Antibody Fv variants against YacB

The target is the YacB protein from Gammaproteobacteria: MMEVFWTMLASQDRKRIREYIAEQNLMAAIELDERIGYSASSLAGQPYKGRNGRVEGTRELVIHPHFVLVYEVDSQWGKVYILRVTAWHQKFRTS

The starting Fv, numbered sequentially along each chain, is: VH: QVQLQESGPGLVKPSQTLSLTCSFSGFSLSDNDIAAGWIRQPSGKGLEWLAYILSDDYKLYNPSLKSRLTISKDTSKNQVSLKITSVTAADTAVYFCARFTHGGLDYWGQGTLVTVSS VL: DIQMTQSTSSLSASVGDRVTITCRASQRNIFFFAWYQQKPGKAVKLLIYSEDSLQSGVPSRFSGSGSGTDYTLTISSLQQEDFATYFCQQESFSTSTFGQGTKLEIK

The two are predicted to dock like this:
Amino acid sequence: MMEVFWTMLASQDRKRIREYIAEQNLMAAIELDERIGYSASSLAGQPYKGRNGRVEGTRELVIHPHFVLVYEVDSQWGKVYILRVTAWHQKFRTS
Amino acid sequence: QVQLQESGPGLVKPSQTLSLTCSFSGFSLSDNDIAAGWIRQPSGKGLEWLAYILSDDYKLYNPSLKSRLTISKDTSKNQVSLKITSVTAADTAVYFCARFTHGGLDYWGQGTLVTVSS
Amino acid sequence: DIQMTQSTSSLSASVGDRVTITCRASQRNIFFFAWYQQKPGKAVKLLIYSEDSLQSGVPSRFSGSGSGTDYTLTISSLQQEDFATYFCQQESFSTSTFGQGTKLEIK
């Protein structure tokens, strides 16, 4: 089992997504935030189930029709780093 | 090469359960990047999204219909199914299945007409 | 609930015309916006995704633009095969909604 870490940028992405959705639908914001957390945690046991990412050295796990977790596996130290939570749609990406 | 084919009952009586199946070819429902969905269109009207299902069995339903909808998949048969309970005439429509990727609903079936009539 | 309004239900045009179809969202919280083409007896076809990205295999005469609440589909020089019904779509986290459609007819 690998240990899963959230970077500052990924944590900010997650917070921004939650706040953006909660403006319109609090229950949907809670449900997606729980999905994000669960999906990240699942990488502890299955670190390679996501695809090779668009950025070399990263992987991407589809967690919602429009959202992916961008992450990196450090197999030498048994760690998974959640780098970003991002959408295909660029308007909602944090950078 | 990518093909989607809906199969449905054609005619359903009010209060019964409507069951639909979509068969996929040219890709696998086990692909982590693929979701499948159901959309319907009443005659002469717009499109209404019903549900999505992801490869890990995570499901999204149209909130206005959620209590009556059940989406499921059978990865070994490469099939997705939809059930709608307690149907009325308002459920008469052409039912489409479609593939969802990060770029939208990129492949749709031809649709199957379901009529709810006593 | 985000409603998508296509203000024109039917539009007449001639081959060679520049055509613009509009779609307005009731709210700004849209994660995804797309345009689809529907012809009777045929599978629905994705044209534009993410507001302005052209789907593979779609002719370059189709383009999309817009942001926030106002979106457009443009056909720069209308062809015979473009007479169809066009739908816009938005997706938020909890819902996906389509516009009611704009039927493009030969003049």

All structures here are computed, and every statement about binding is a prediction from a modelled interface, not a measurement.

The first design combines light-chain I30L and S50Y. In the parent, the I30 backbone hydrogen-bonds to target Y20, and S50 grazes target H89. Predicted binding is about the same, so the parent stays. Y50 rests against target W88 and H89, while L30 loses the backbone bond, and the gain may offset the loss.

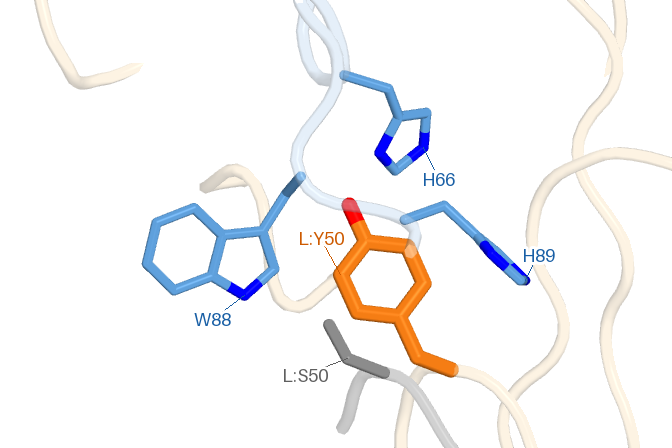
Light-chain S50Y, with the old side chain gray, the new one orange and target H66, W88 and H89 blue. These views use one predicted model apiece and draw its polar contacts as dashes; some don't hold up in repeat predictions, and the text doesn't count them.

Light-chain I30L is next paired with heavy-chain D33M, which replaces an aspartate salt-bridged to target R51. The modelled interface is essentially level with the parent's, and neither mutation is kept. M33 lies against target R51, V62 and W88, and heavy-chain D31 takes over the salt bridge, which probably cushions the change.

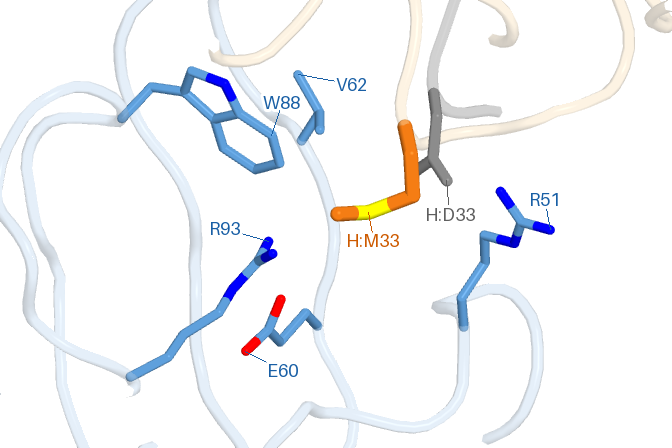
Heavy-chain D33M with target R51, E60, V62, W88 and R93.

Heavy-chain D56R reverses a charge paired with target R35, and light-chain R28S alters a residue whose backbone bonds to target Y20. This design is predicted to bind far more weakly. It has no reliable pose to inspect, but repulsion between the new arginine and R35 is a plausible cause.

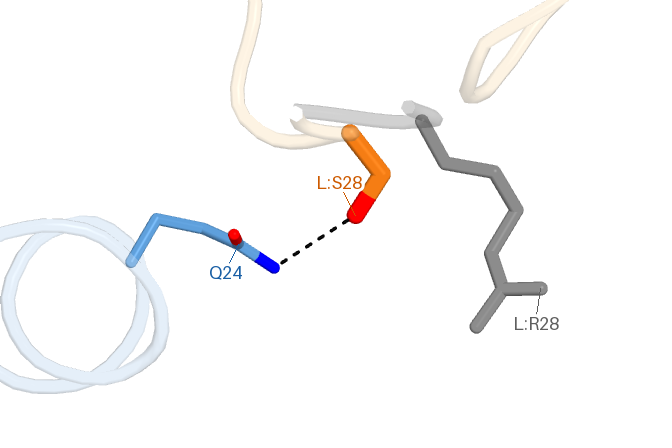
Light-chain R28S with target Q24.

Heavy-chain F100Y comes with light-chain N29S. F100 sits against target P65 and H66, while N29 hydrogen-bonds to target Y20 and touches Q24. The modelled interface improves, and this design becomes the parent. Y100 contacts target P65, W88 and H89 and hydrogen-bonds to H89, whereas S29 only skims Y20 and Q24. The added hydroxyl may explain the gain, but the pose also shifts and neither mutation is tested alone.

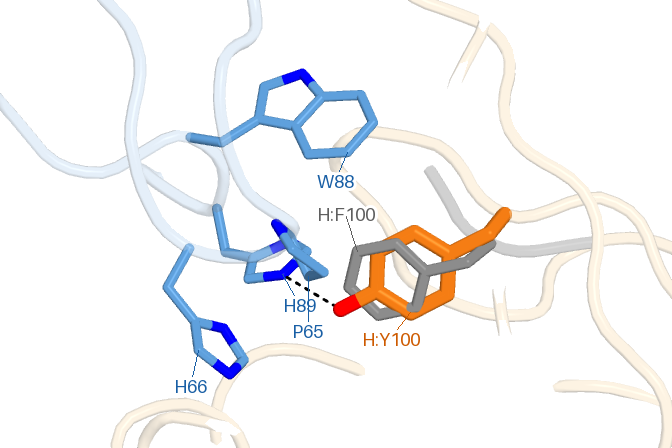
Heavy-chain F100Y with target P65, H66, W88 and H89.

Heavy-chain Y58T and light-chain F31V exchange rings for small branched side chains. Y58 lies against target R35 and H64, and F31 against target Y20, I21, H66 and F67. The predicted effect is strongly negative, and the model cannot place the Fv with confidence. Threonine and valine are probably too short to cover those surfaces.

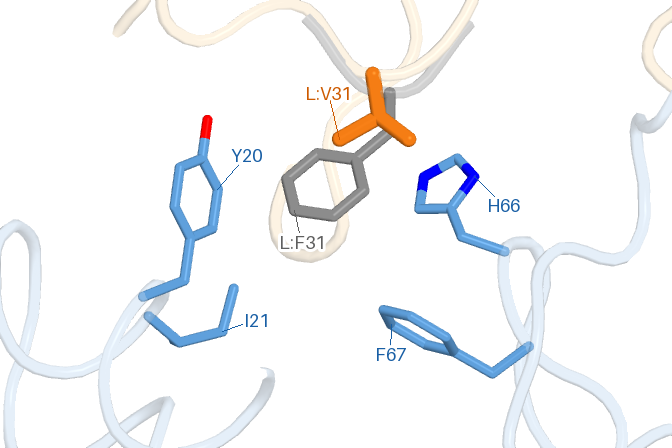
Light-chain F31V laid onto the parent's pose, with target Y20, I21, H66 and F67.

Heavy-chain H102P accompanies the light-chain reversion S29N. H102 contacts target W88 and bonds through its backbone to H89, while S29 brushes target Y20 and Q24. The modelled interface deteriorates. P102 preserves both contacts, but N29 finds no stable partner, and heavy-chain N32 loses a hydrogen bond to the target V62 backbone. That loss may matter, though the contacts do not show which mutation causes it.

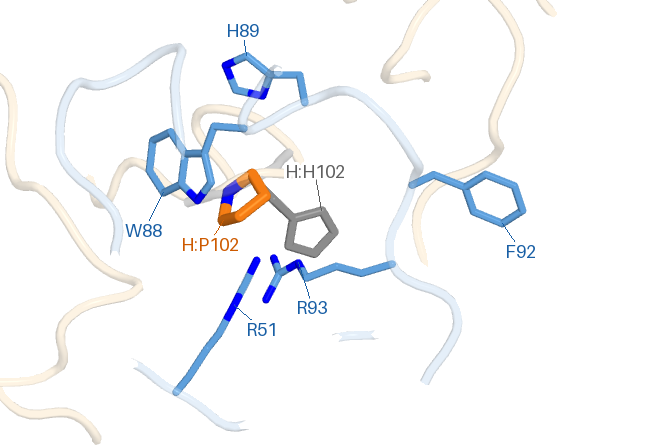
Heavy-chain H102P with target R51, W88, H89, F92 and R93.

Light-chain F31M replaces the ring beside target Y20, I21, H66 and F67, and light-chain S50R replaces a serine now bonded to the target H89 backbone. Much weaker binding is predicted, with no dependable pose. Flexible methionine may be a poor substitute for a flat ring, or arginine may crowd a target loop that already carries the positive K91 and R93.

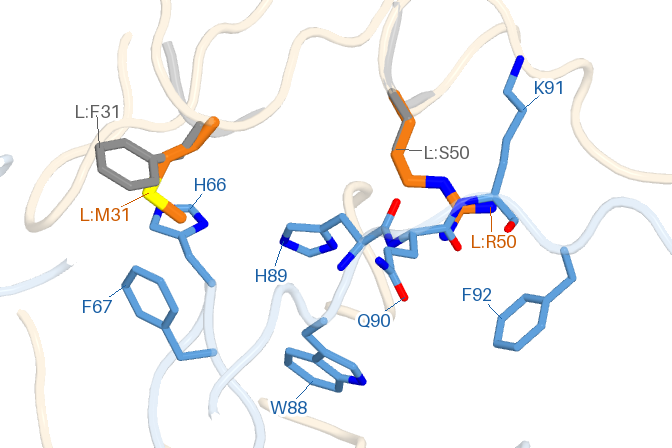
Light-chain F31M and S50R laid onto the parent's pose, with target H66, F67 and W88 through F92.

Heavy-chain Y100W enlarges the ring that touches target P65, W88 and H89, while light-chain E91S shortens a side chain resting on target H66. The design is predicted to bind more weakly. S91 keeps that contact and adds a hydrogen bond, but W100 reaches only P65 and H66, and the light-chain S92 backbone lets go of H66. Losing tyrosine's hold on W88 and H89 is a likely contributor.

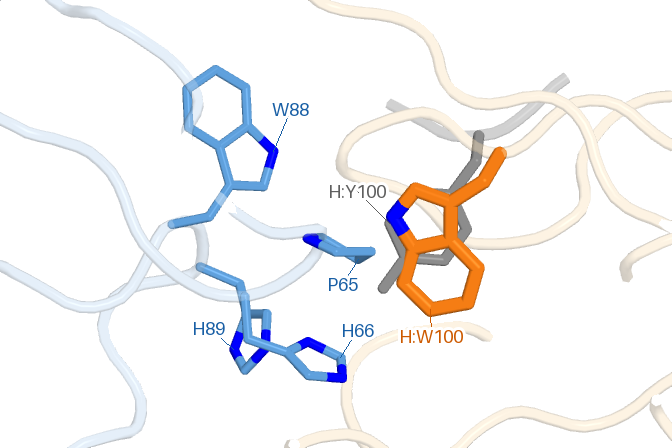
Heavy-chain Y100W with target P65, H66, W88 and H89.

Heavy-chain Y58E puts an acid in place of the ring on target R35 and H64, and light-chain S50G removes the serine bonded to the target H89 backbone. The modelled interface deteriorates sharply. No trustworthy pose emerges, so lost ring packing and a lost hydrogen bond are only candidate explanations.

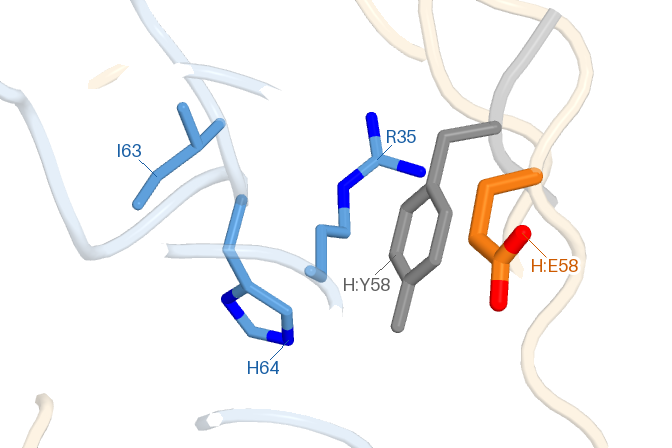
Heavy-chain Y58E with target R35, I63 and H64.

Heavy-chain A35L changes a CDR-H1 alanine that has no persistent contact with the target. The result is predicted to bind far more tightly and becomes the parent. L35 reaches target P65 and W88, and light-chain E91 gains a hydrogen bond to target H66. Leucine probably fills spare room against the two largely nonpolar rings, outweighing the contacts that heavy-chain L54 and Y58 lose with target P65 and H64, respectively.

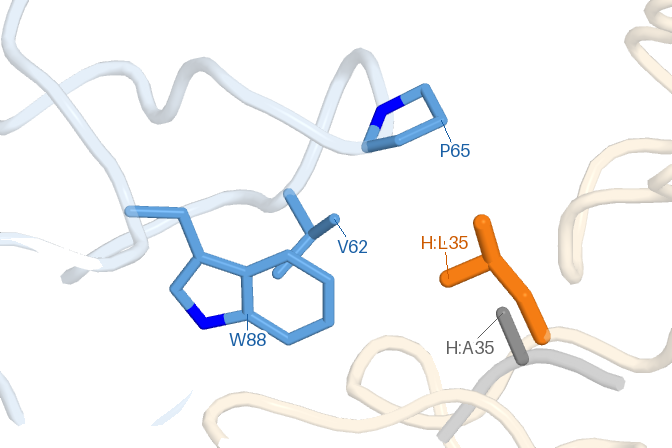
Heavy-chain A35L with target V62, P65 and W88.

Heavy-chain N32D and D33K change adjacent residues. N32 lightly touches target K49, G50, L61 and V62, and D33 forms the salt bridge with target R51. The predicted effect is large and negative. D32 hydrogen-bonds to the V62 backbone, but K33 brings a positive charge close to R51. Repulsion would explain why this design suffers when the one with neutral M33 does not.

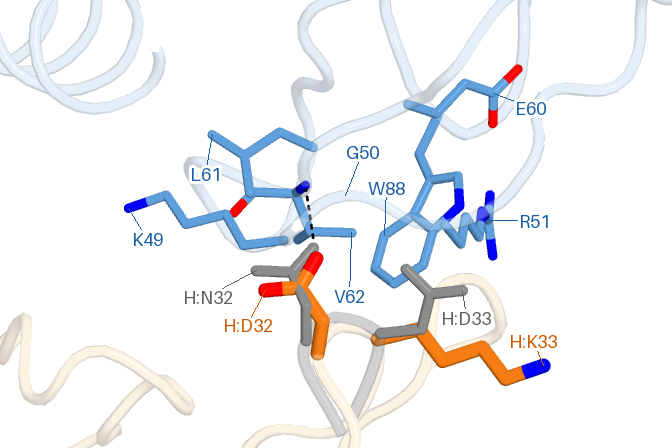
Heavy-chain N32D and D33K with target K49 through R51, E60 through V62, and W88.

Heavy-chain G104S adds a side chain to a CDR-H3 glycine that just reaches target H89. Predicted binding weakens. S104 makes no lasting contact, heavy-chain L35 and Y100 both leave target W88, and Y100 trades its hydrogen bond to H89 for one to the target P65 backbone. Glycine may permit a loop shape that positions these neighbours.

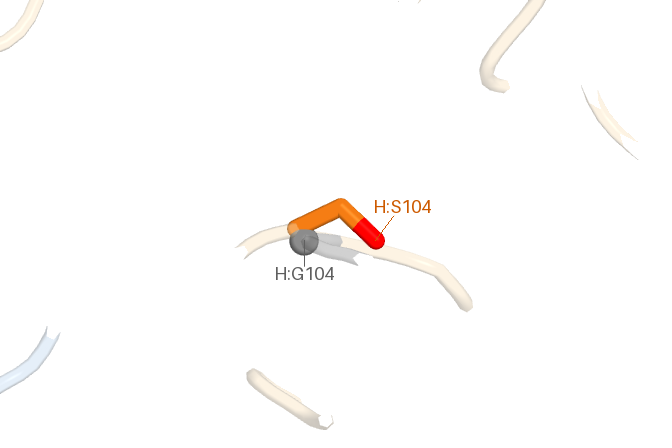
Heavy-chain G104S, with no target residue near enough to draw.

Heavy-chain D56A removes the carboxylate paired with target R35. The design is predicted to bind much more weakly. A56 has no stable partner, and contacts from heavy-chain L54 to target H64 and from light-chain E91 to target H66 are also lost. Since this mutation stands alone, it suggests that the salt bridge anchors CDR-H2, consistent with the D56R design.

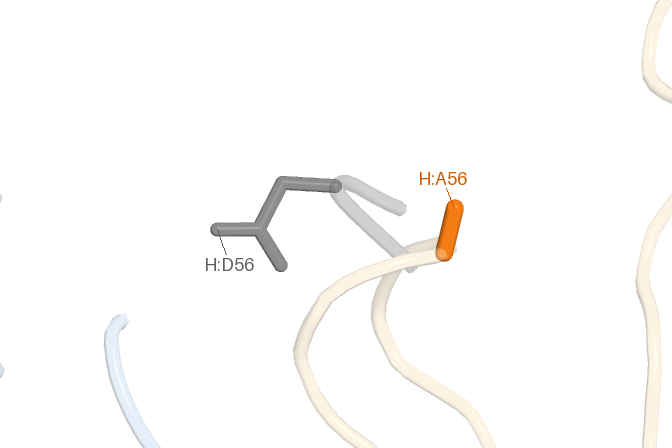
Heavy-chain D56A, with the parent laid onto the new pose and no target residue in drawing range.

Heavy-chain D31T and G103K alter residues that are not in regular contact with the target. The predicted effect is positive, and both are carried forward. T31 still makes no stable contact and K103 only grazes target H89, while heavy-chain N32 settles against target L61 and V62. The benefit may be indirect, as the new side chains' own contacts do not explain it.

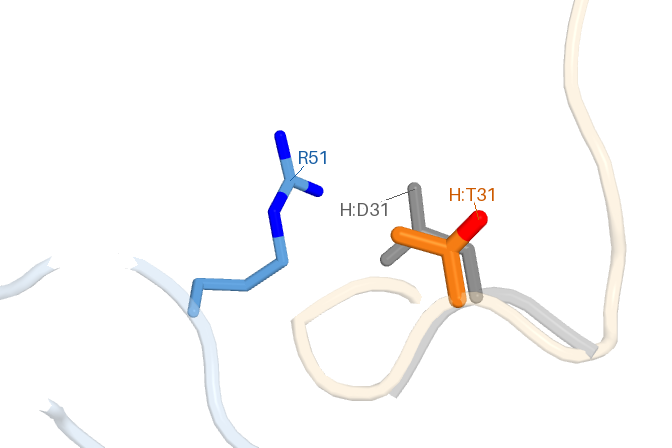
Heavy-chain D31T with target R51.

Heavy-chain K103E reverses the charge of the lysine grazing target H89. Predicted binding hardly changes, and the parent keeps K103. E103 has no lasting target contact, and light-chain F31 slips off target I21. Charge at position 103 seems to matter little.

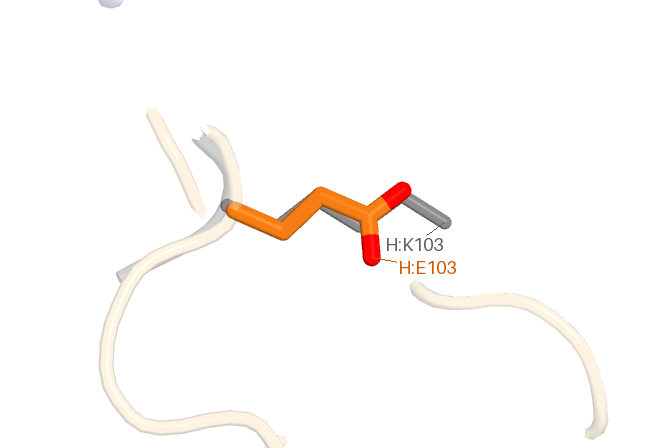
Heavy-chain K103E, with no target residue close enough to show.

Heavy-chain Y58E is now paired with light-chain E51Y. In this parent, Y58 rests on target R35, and E51 forms a salt bridge with target R93. The modelled interface deteriorates greatly. E58 gains a salt bridge to R35, while Y51 touches R93 without pairing charges, and heavy-chain L60 leaves target H64. The new bridge apparently cannot repay the loss of the old ring, the old bridge, or both.

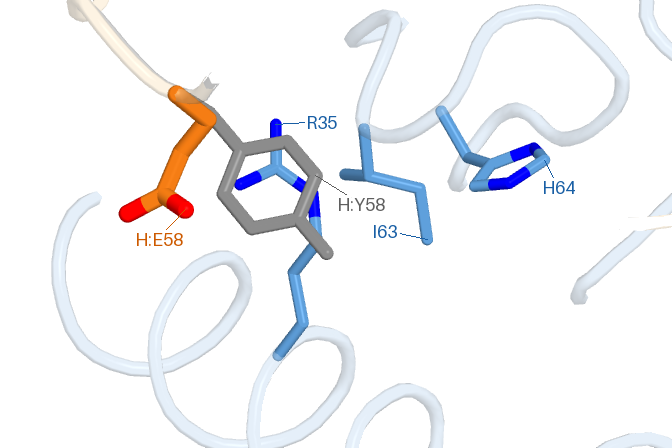
Heavy-chain Y58E with target R35, I63 and H64.

The best design overall carries heavy-chain D31T, A35L, F100Y and G103K with light-chain N29S, and is predicted to bind far more tightly than the start. Its sequence is: VH: QVQLQESGPGLVKPSQTLSLTCSFSGFSLSTNDILAGWIRQPSGKGLEWLAYILSDDYKLYNPSLKSRLTISKDTSKNQVSLKITSVTAADTAVYFCARYTHKGLDYWGQGTLVTVSS VL: DIQMTQSTSSLSASVGDRVTITCRASQRSIFFFAWYQQKPGKAVKLLIYSEDSLQSGVPSRFSGSGSGTDYTLTISSLQQEDFATYFCQQESFSTSTFGQGTKLEIK

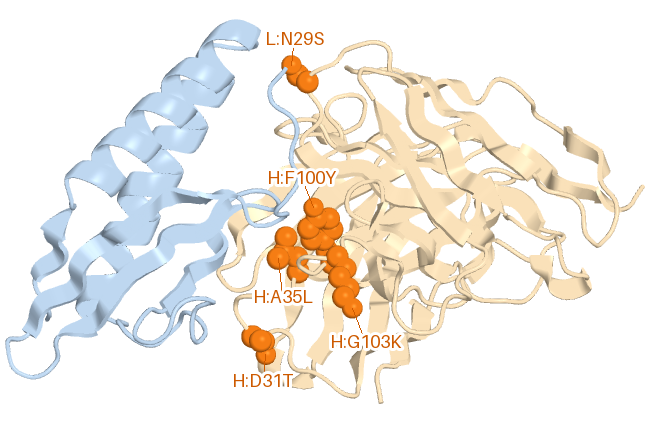
The final complex, with the target pale blue, the Fv pale orange and side chains that differ from the start as orange spheres.

The predictions favor a binder that covers target P65 and W88 with nonpolar side chains. Leucine at heavy-chain 35 has the clearest support. Tyrosine at heavy-chain 100 adds a hydrogen bond to target H89, and glycine at heavy-chain 104 appears to keep both residues in place. Aromatic light-chain F31 and F93 cover the target patch around I21 and F67, although F93 is never varied.

Around this core, the predictions favor acids facing the target's arginines: above all heavy-chain D56 at R35, and less certainly heavy-chain D33 at R51 and light-chain E51 at R93. They disfavor removing the D56 carboxylate or putting serine at heavy-chain 104. On the evidence of paired mutations only, they also disfavor positive charge at heavy-chain 33 or 56 and loss of the rings at heavy-chain 58 and light-chain 31.